Mutating a minibinder against CP97

The target is CP97, a Pseudomonas protein, or possibly one domain of it. Its binding site pairs a tryptophan-bearing loop with a helix that offers both nonpolar and acidic side chains.

Target sequence: MNIDDDIYVPRLLAEGHLPEGRTLRDYFIAHAPAEPQGWFQPRMPEEPLKKFGGDNGVEYSTFREAKEAGSNSFTQLNVEETENWKREFDKQRYVQWPLAWADAILEARRAATAGKKTPT

Starting binder sequence: MLEELKKAKEKAKSKEEKQIIQMLINAVEYIEKEYIEKDPEEAEFKVEIISAFARLRLEEAYKNGKISEEAYDEILNLIEFAKNSLHKQIEENQ

All structures and outcomes here are model predictions, and experiments might show otherwise.

The 94-residue binder begins with its third helix against the target's Trp39 and Phe40 in the loop and Ala100 to Ala108 in the helix. Binder residues Lys15, Arg55 and Glu60 form salt bridges with the target's Glu46, Glu107 and Arg43, respectively. Each design mutates the incumbent, the best binder so far.

If we put leucine in place of Ile31, methionine in place of Lys46 and valine in place of Ile49, would you expect a stronger or weaker binder? Stronger, by prediction, and this becomes the incumbent. Lys46 lay against the target's Gln37, whereas methionine reaches its Trp101, plausibly a better match for an uncharged chain. Val49 keeps the contacts with the target's Trp101 and Ile105, Leu31 stays off the interface, and the binder's Tyr35 gains a hydrogen bond to the target's Gln37. No mutation can be credited alone.

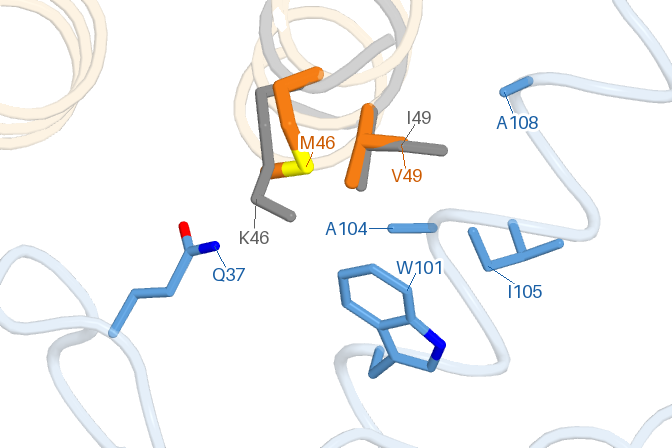
Ile49 to valine and Lys46 to methionine near the target's Gln37, Trp101 and Ile105, with old side chains gray, new ones orange and target residues blue. Only one of the repeated predictions is pictured each time, with dashes for its possible hydrogen bonds; the text goes by what most predictions agree on, which may be fewer bonds.

Assume methionine in place of Lys15, leucine in place of Ile50, leucine in place of Ala52 and tyrosine in place of Arg55. Is binding predicted to drop? Yes, sharply, and no reliable pose emerges. Both salt bridges to the target's glutamates become impossible. Ala52 sat against the target's Ala104, Glu107 and Ala108, where leucine may not fit.

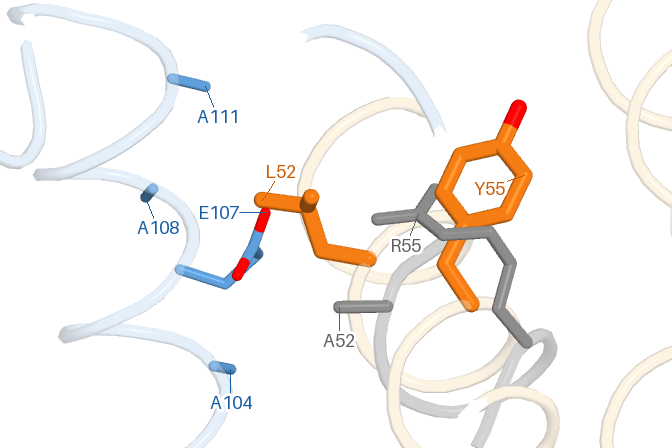
Ala52 to leucine and Arg55 to tyrosine beside the target's Ala104, Glu107 and Ala108.

Would alanine in place of Ile50, threonine in place of Ser51, tryptophan in place of Phe53 and alanine in place of Leu58 likely compromise the binder's hold? Unlikely; the predicted hold tightens, and all four are carried forward. Trp53 covers the target's Trp39, Phe40, Ala100 and Ala104, though it gives up phenylalanine's contacts with Trp97 and Trp101. Ala50 rests on the target's Trp39, which isoleucine only grazed. Shrinking one side chain may make room for enlarging its neighbor a turn away. Positions 51 and 58 make no lasting contact.

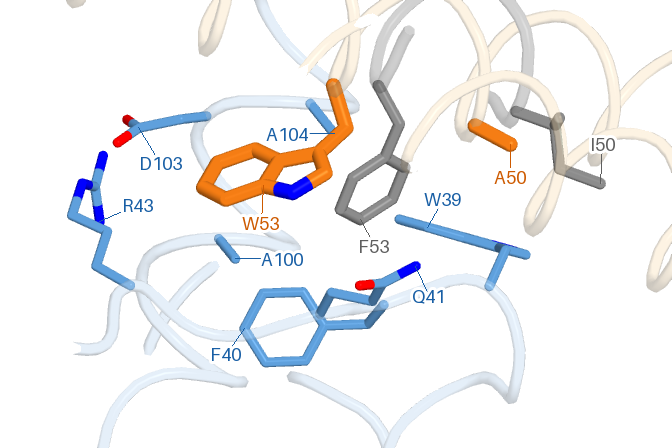
Phe53 to tryptophan and Ile50 to alanine near the target's Trp39, Phe40, Ala100 and Ala104.

Do proline in place of Lys15, tryptophan in place of Tyr30, glutamine in place of Met46 and tyrosine in place of Ala50 strengthen binding? No, predicted binding gets much weaker. Proline removes the salt bridge to the target's Glu46. Gln46 hydrogen-bonds to the target's Gln37 and Trp39 but loses methionine's contact with Trp101. Trp30 and Tyr50 still meet the target's Trp39, though their bulk may crowd it.

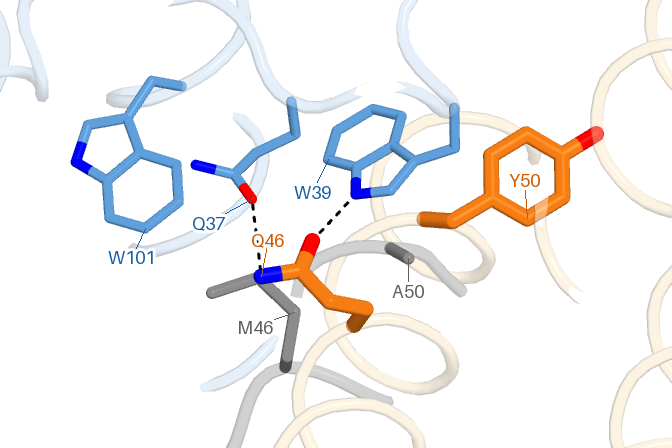
Met46 to glutamine and Ala50 to tyrosine beside the target's Gln37, Trp39 and Trp101.

What happens if we go with serine in place of Asn26, methionine in place of Tyr35, glutamine in place of Glu48 and aspartate in place of Leu56? Predicted binding falls steeply, with no convincing placement of the binder. Leu56 lay against the target's Asp103 and Glu107, which would probably repel aspartate, and methionine cannot replace Tyr35's hydrogen bond. The other two residues had hardly touched the target.

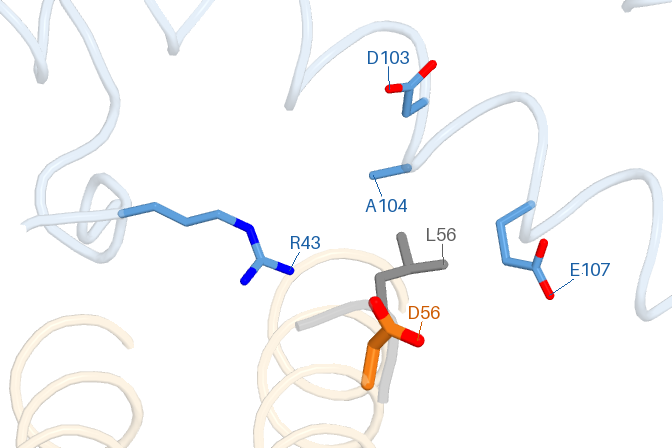
Leu56 to aspartate near the target's Asp103 and Glu107.

Is the design with glutamate in place of Lys11, threonine in place of Ser14 and glutamate in place of Gln89 a stronger binder? No, it is predicted to bind about as well, so the incumbent stays. None of these positions holds a contact with the target before or after, which probably explains the tolerance.

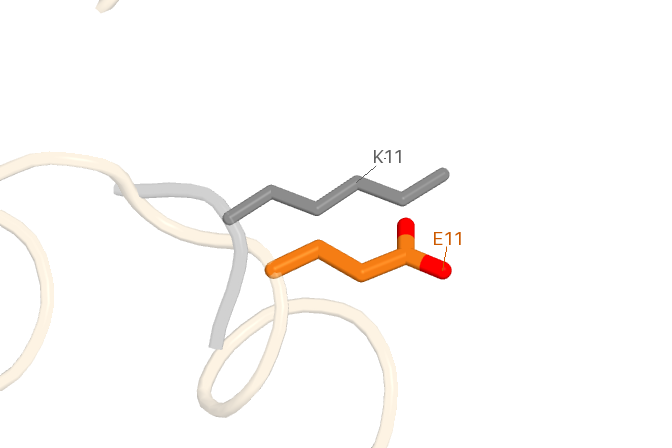
Lys11 to glutamate, with no target residue close enough to draw.

With isoleucine in place of Val49, phenylalanine in place of Ala50 and glutamate in place of Arg57, would you call the binder stronger or weaker? Far weaker, the prediction says. Glu57 turns a like-charge encounter with the target's Arg43 into a salt bridge, but loses arginine's hydrogen bond to the target's Gln41 backbone. The larger residues at 49 and 50 keep their partners, while the binder's Trp53 leaves the target's Ala100 and Ala104, perhaps through crowding.

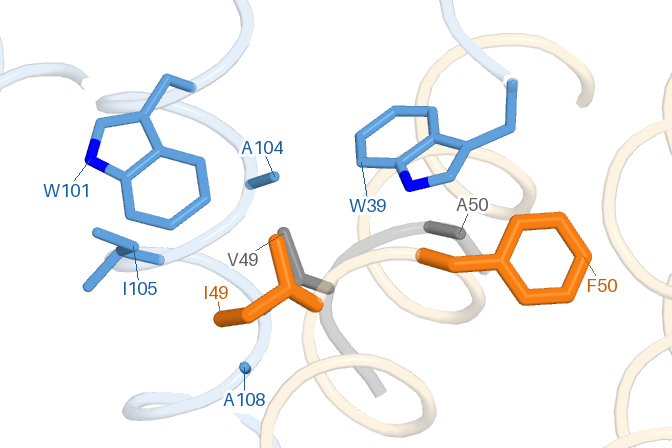
Val49 to isoleucine and Ala50 to phenylalanine near the target's Trp39, Trp101 and Ile105.

Suppose we introduce glutamine in place of Met46, lysine in place of Val49, glutamate in place of Trp53 and leucine in place of Ile75. Does predicted binding drop? Yes, heavily, and the pose is uncertain. Position 75 lay off the interface, but the other three covered the target's nonpolar patch around Trp39. Burying polar or charged groups there would likely cost them their water with little in return.

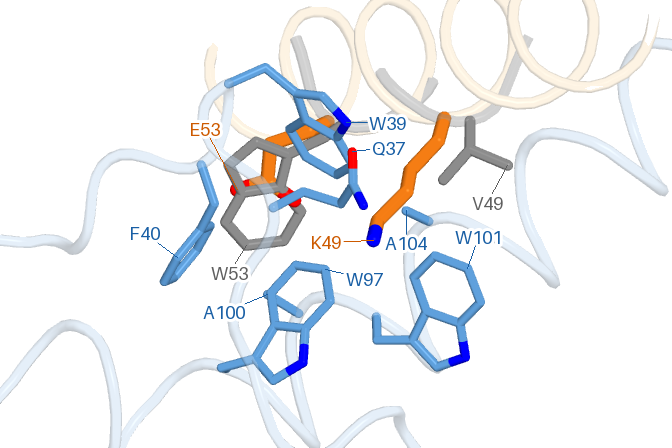
Val49 to lysine and Trp53 to glutamate, overlaid on the earlier pose beside the target's Trp39, Phe40 and Trp101.

Would isoleucine in place of Ala27, serine in place of Ala52 and valine in place of Arg57 loosen the binder's hold? Yes, the modelled hold is far weaker, and the binder shifts. Ile27 and Ser52 leave the target's Trp39 and Ala104, respectively, and merely brush its Pro10 and Tyr27. Val57 loses the hydrogen bond to the target's Gln41. The contacts do not reveal which mutation drives the move.

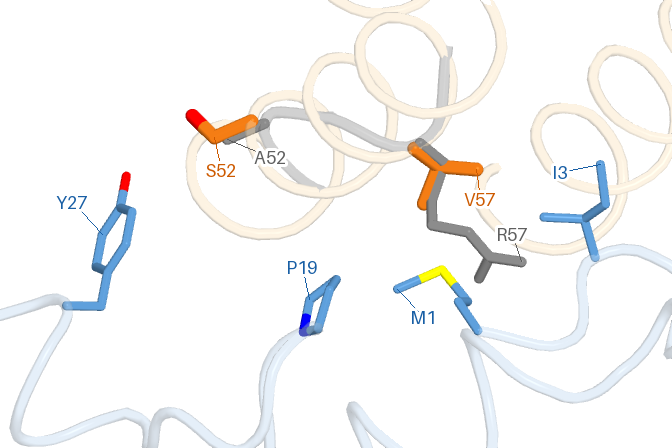
Ala52 to serine and Arg57 to valine, with the old binder overlaid on the new pose and the target's Met1, Ile3, Pro19 and Tyr27 drawn.

Do glycine in place of Ala27, glycine in place of Tyr30, tryptophan in place of Phe45 and methionine in place of Leu56 make binding stronger? No, it is computed to weaken. Gly30 loses the ring that covered the target's Trp39, and two glycines may destabilize the binder's second helix. Trp45 trades the target's Trp101 and Ile105 for Ala108 and Arg109, while Met56 keeps leucine's partners.

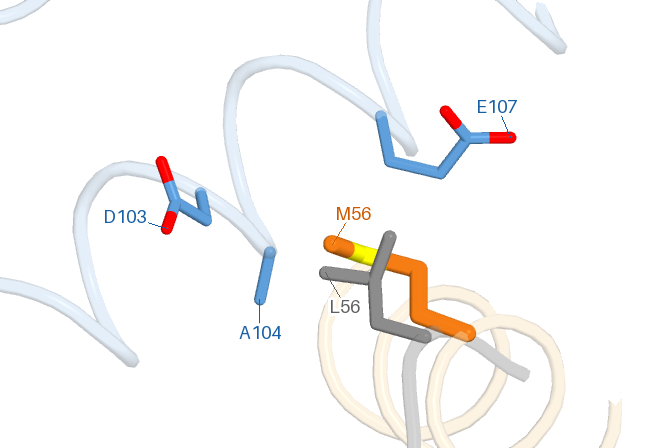
Leu56 to methionine beside the target's Asp103, Ala104 and Glu107.

What happens to binding with alanine in place of Asn26, tryptophan in place of Tyr30 and asparagine in place of Ala52? It is predicted to get much weaker, leaving no trustworthy pose. Asn26 contributed little contact. Tryptophan may be too broad for tyrosine's spot on the target's Gly38 and Trp39, and asparagine too large and polar to face its Ala104 and Ala108.

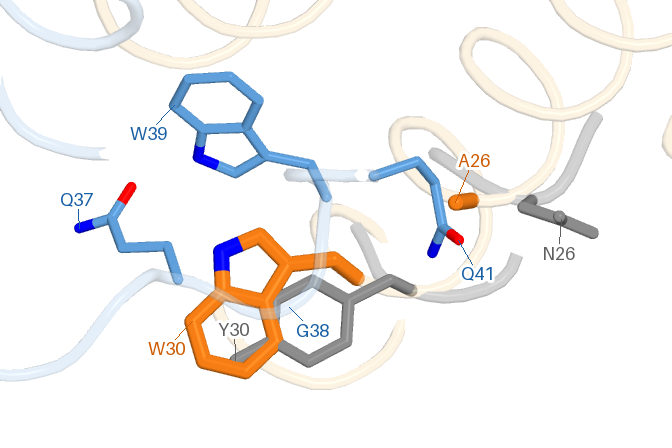
Tyr30 to tryptophan and Asn26 to alanine near the target's Gly38, Trp39 and Gln41.

Is the binder stronger with threonine in place of Glu48, serine in place of Ala52 and valine in place of Trp53? No, it is expected to be much weaker. Position 48 remains marginal, and Ser52 gains a hydrogen bond to the target's Ala104 backbone but stops resting on Ala108. Of tryptophan's target partners, Val53 keeps only Trp39, suggesting it is too short to span the patch.

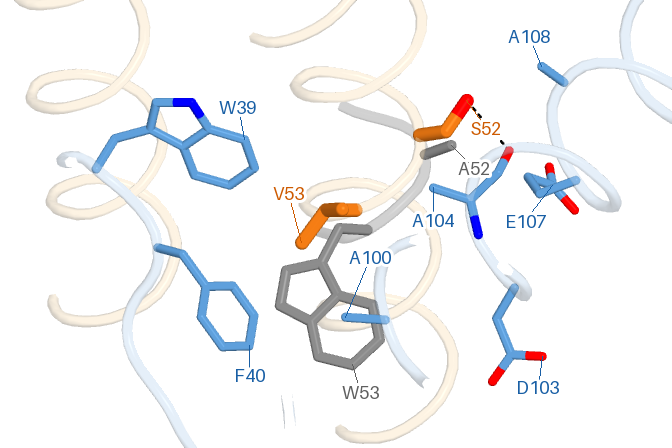
Trp53 to valine and Ala52 to serine near the target's Trp39, Phe40, Ala104 and Glu107.

Given methionine in place of Tyr30, isoleucine in place of Trp53 and glutamine in place of Arg57, would you expect stronger or weaker binding? Much weaker, as modelled. Ile53 keeps tryptophan's partners and Gln57 keeps the hydrogen bond to the target's Gln41, so those contacts do not explain the fall. However, Met30 leaves the target's Gly38, and the binder's Met46 comes away from both tryptophans. Losing two aromatic rings may loosen the overall fit.

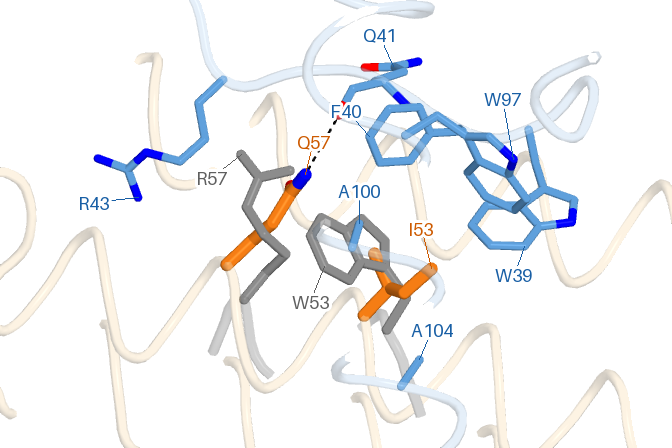
Trp53 to isoleucine and Arg57 to glutamine near the target's Trp39, Phe40, Gln41 and Arg43.

Assume lysine in place of Phe45, tyrosine in place of Met46, isoleucine in place of Ala50 and methionine in place of Trp53. Is binding predicted to fall? Yes, a long way, and the pose moves. Lys45 abandons the target's Trp101 and Ile105, and Tyr46 misses its Trp39. Ile50 and Met53 keep their partners, but the binder's Tyr35 loses its hydrogen bond. Thinner cover over the target's tryptophans is a plausible cause.

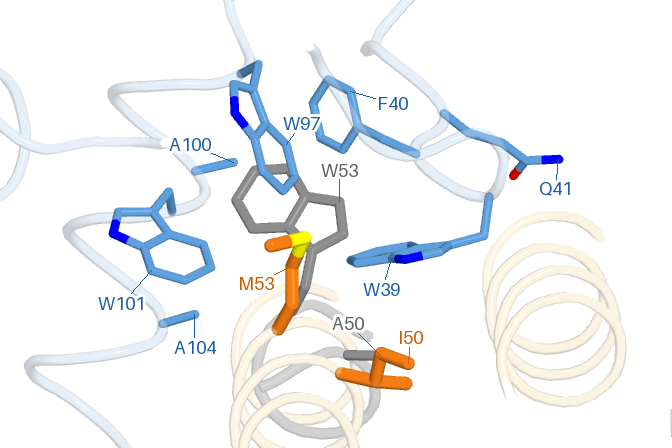
Trp53 to methionine and Ala50 to isoleucine near the target's Trp39, Phe40 and Ala104.

Would threonine in place of Ser14, lysine in place of Gln19 and methionine in place of Asp39 compromise the binder's hold? Probably not; the predicted hold tightens, making this the incumbent. None of the three steadily touches the target, although the binder's Trp53 exchanges the target's Ala100 and Ala104 for Gln41. The binder becomes less negative, which might suit the target's acidic residues, but the contacts give no clear explanation.

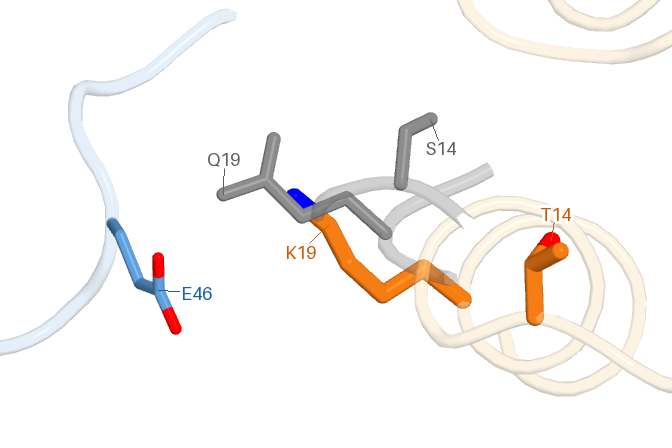
Gln19 to lysine and Ser14 to threonine, with the target's Glu46 drawn.

Do valine in place of Glu44, serine in place of Ala52, asparagine in place of Trp53 and tyrosine in place of Leu56 strengthen binding? No, predicted binding is far weaker, and no dependable pose is found. Glu44 had no steady partner. Asparagine probably cannot replace the ring lying on the target's Trp39, Phe40 and Gln41, while serine and tyrosine may disturb the close fit against its helix.

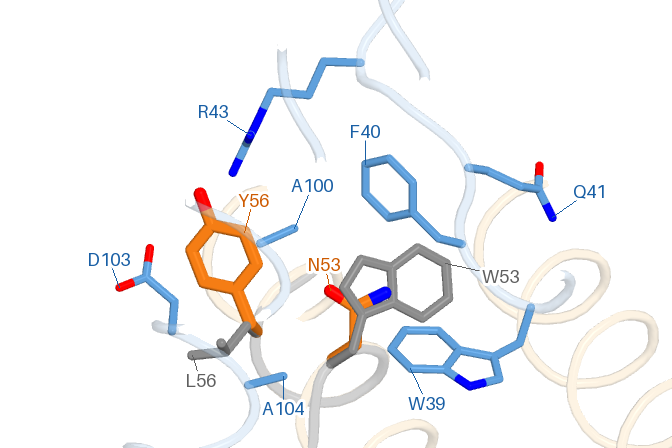
Trp53 to asparagine and Leu56 to tyrosine, overlaid on the earlier pose near the target's Trp39, Phe40 and Asp103.

The best design overall carries the first, third and fifteenth sets of mutations. It is predicted to bind far better than the start, with a confidently modelled interface.

Final binder sequence: MLEELKKAKEKAKTKEEKKIIQMLINAVEYLEKEYIEKMPEEAEFMVEVATAWARLRAEEAYKNGKISEEAYDEILNLIEFAKNSLHKQIEENQ

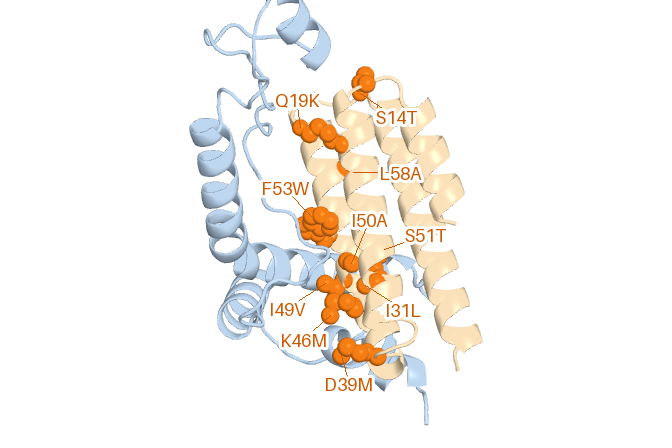
The final complex, with the target pale blue, the binder pale orange and side chains that differ from the start as orange spheres.

The predictions favor nonpolar cover over the target's Trp39, Phe40 and Trp101: a large aromatic at binder position 53, Phe45, Met46 and Val49 alongside it, and Tyr30 over the loop. They favor alanine at 50 and 52, where space appears tight, and leucine at 56. Around this core, the preferred binder keeps hydrogen bonds from Tyr35 and Arg57 to the target's Gln37 and Gln41, and salt bridges from Lys15, Arg55 and Glu60 to its Glu46, Glu107 and Arg43.

Because the mutations came in groups, each preference is an inference. The predictions argue against charge in the nonpolar core, bulk at 50 or 52, a nonaromatic residue at 53, an acid at 56, and giving up close packing for an extra hydrogen bond or salt bridge.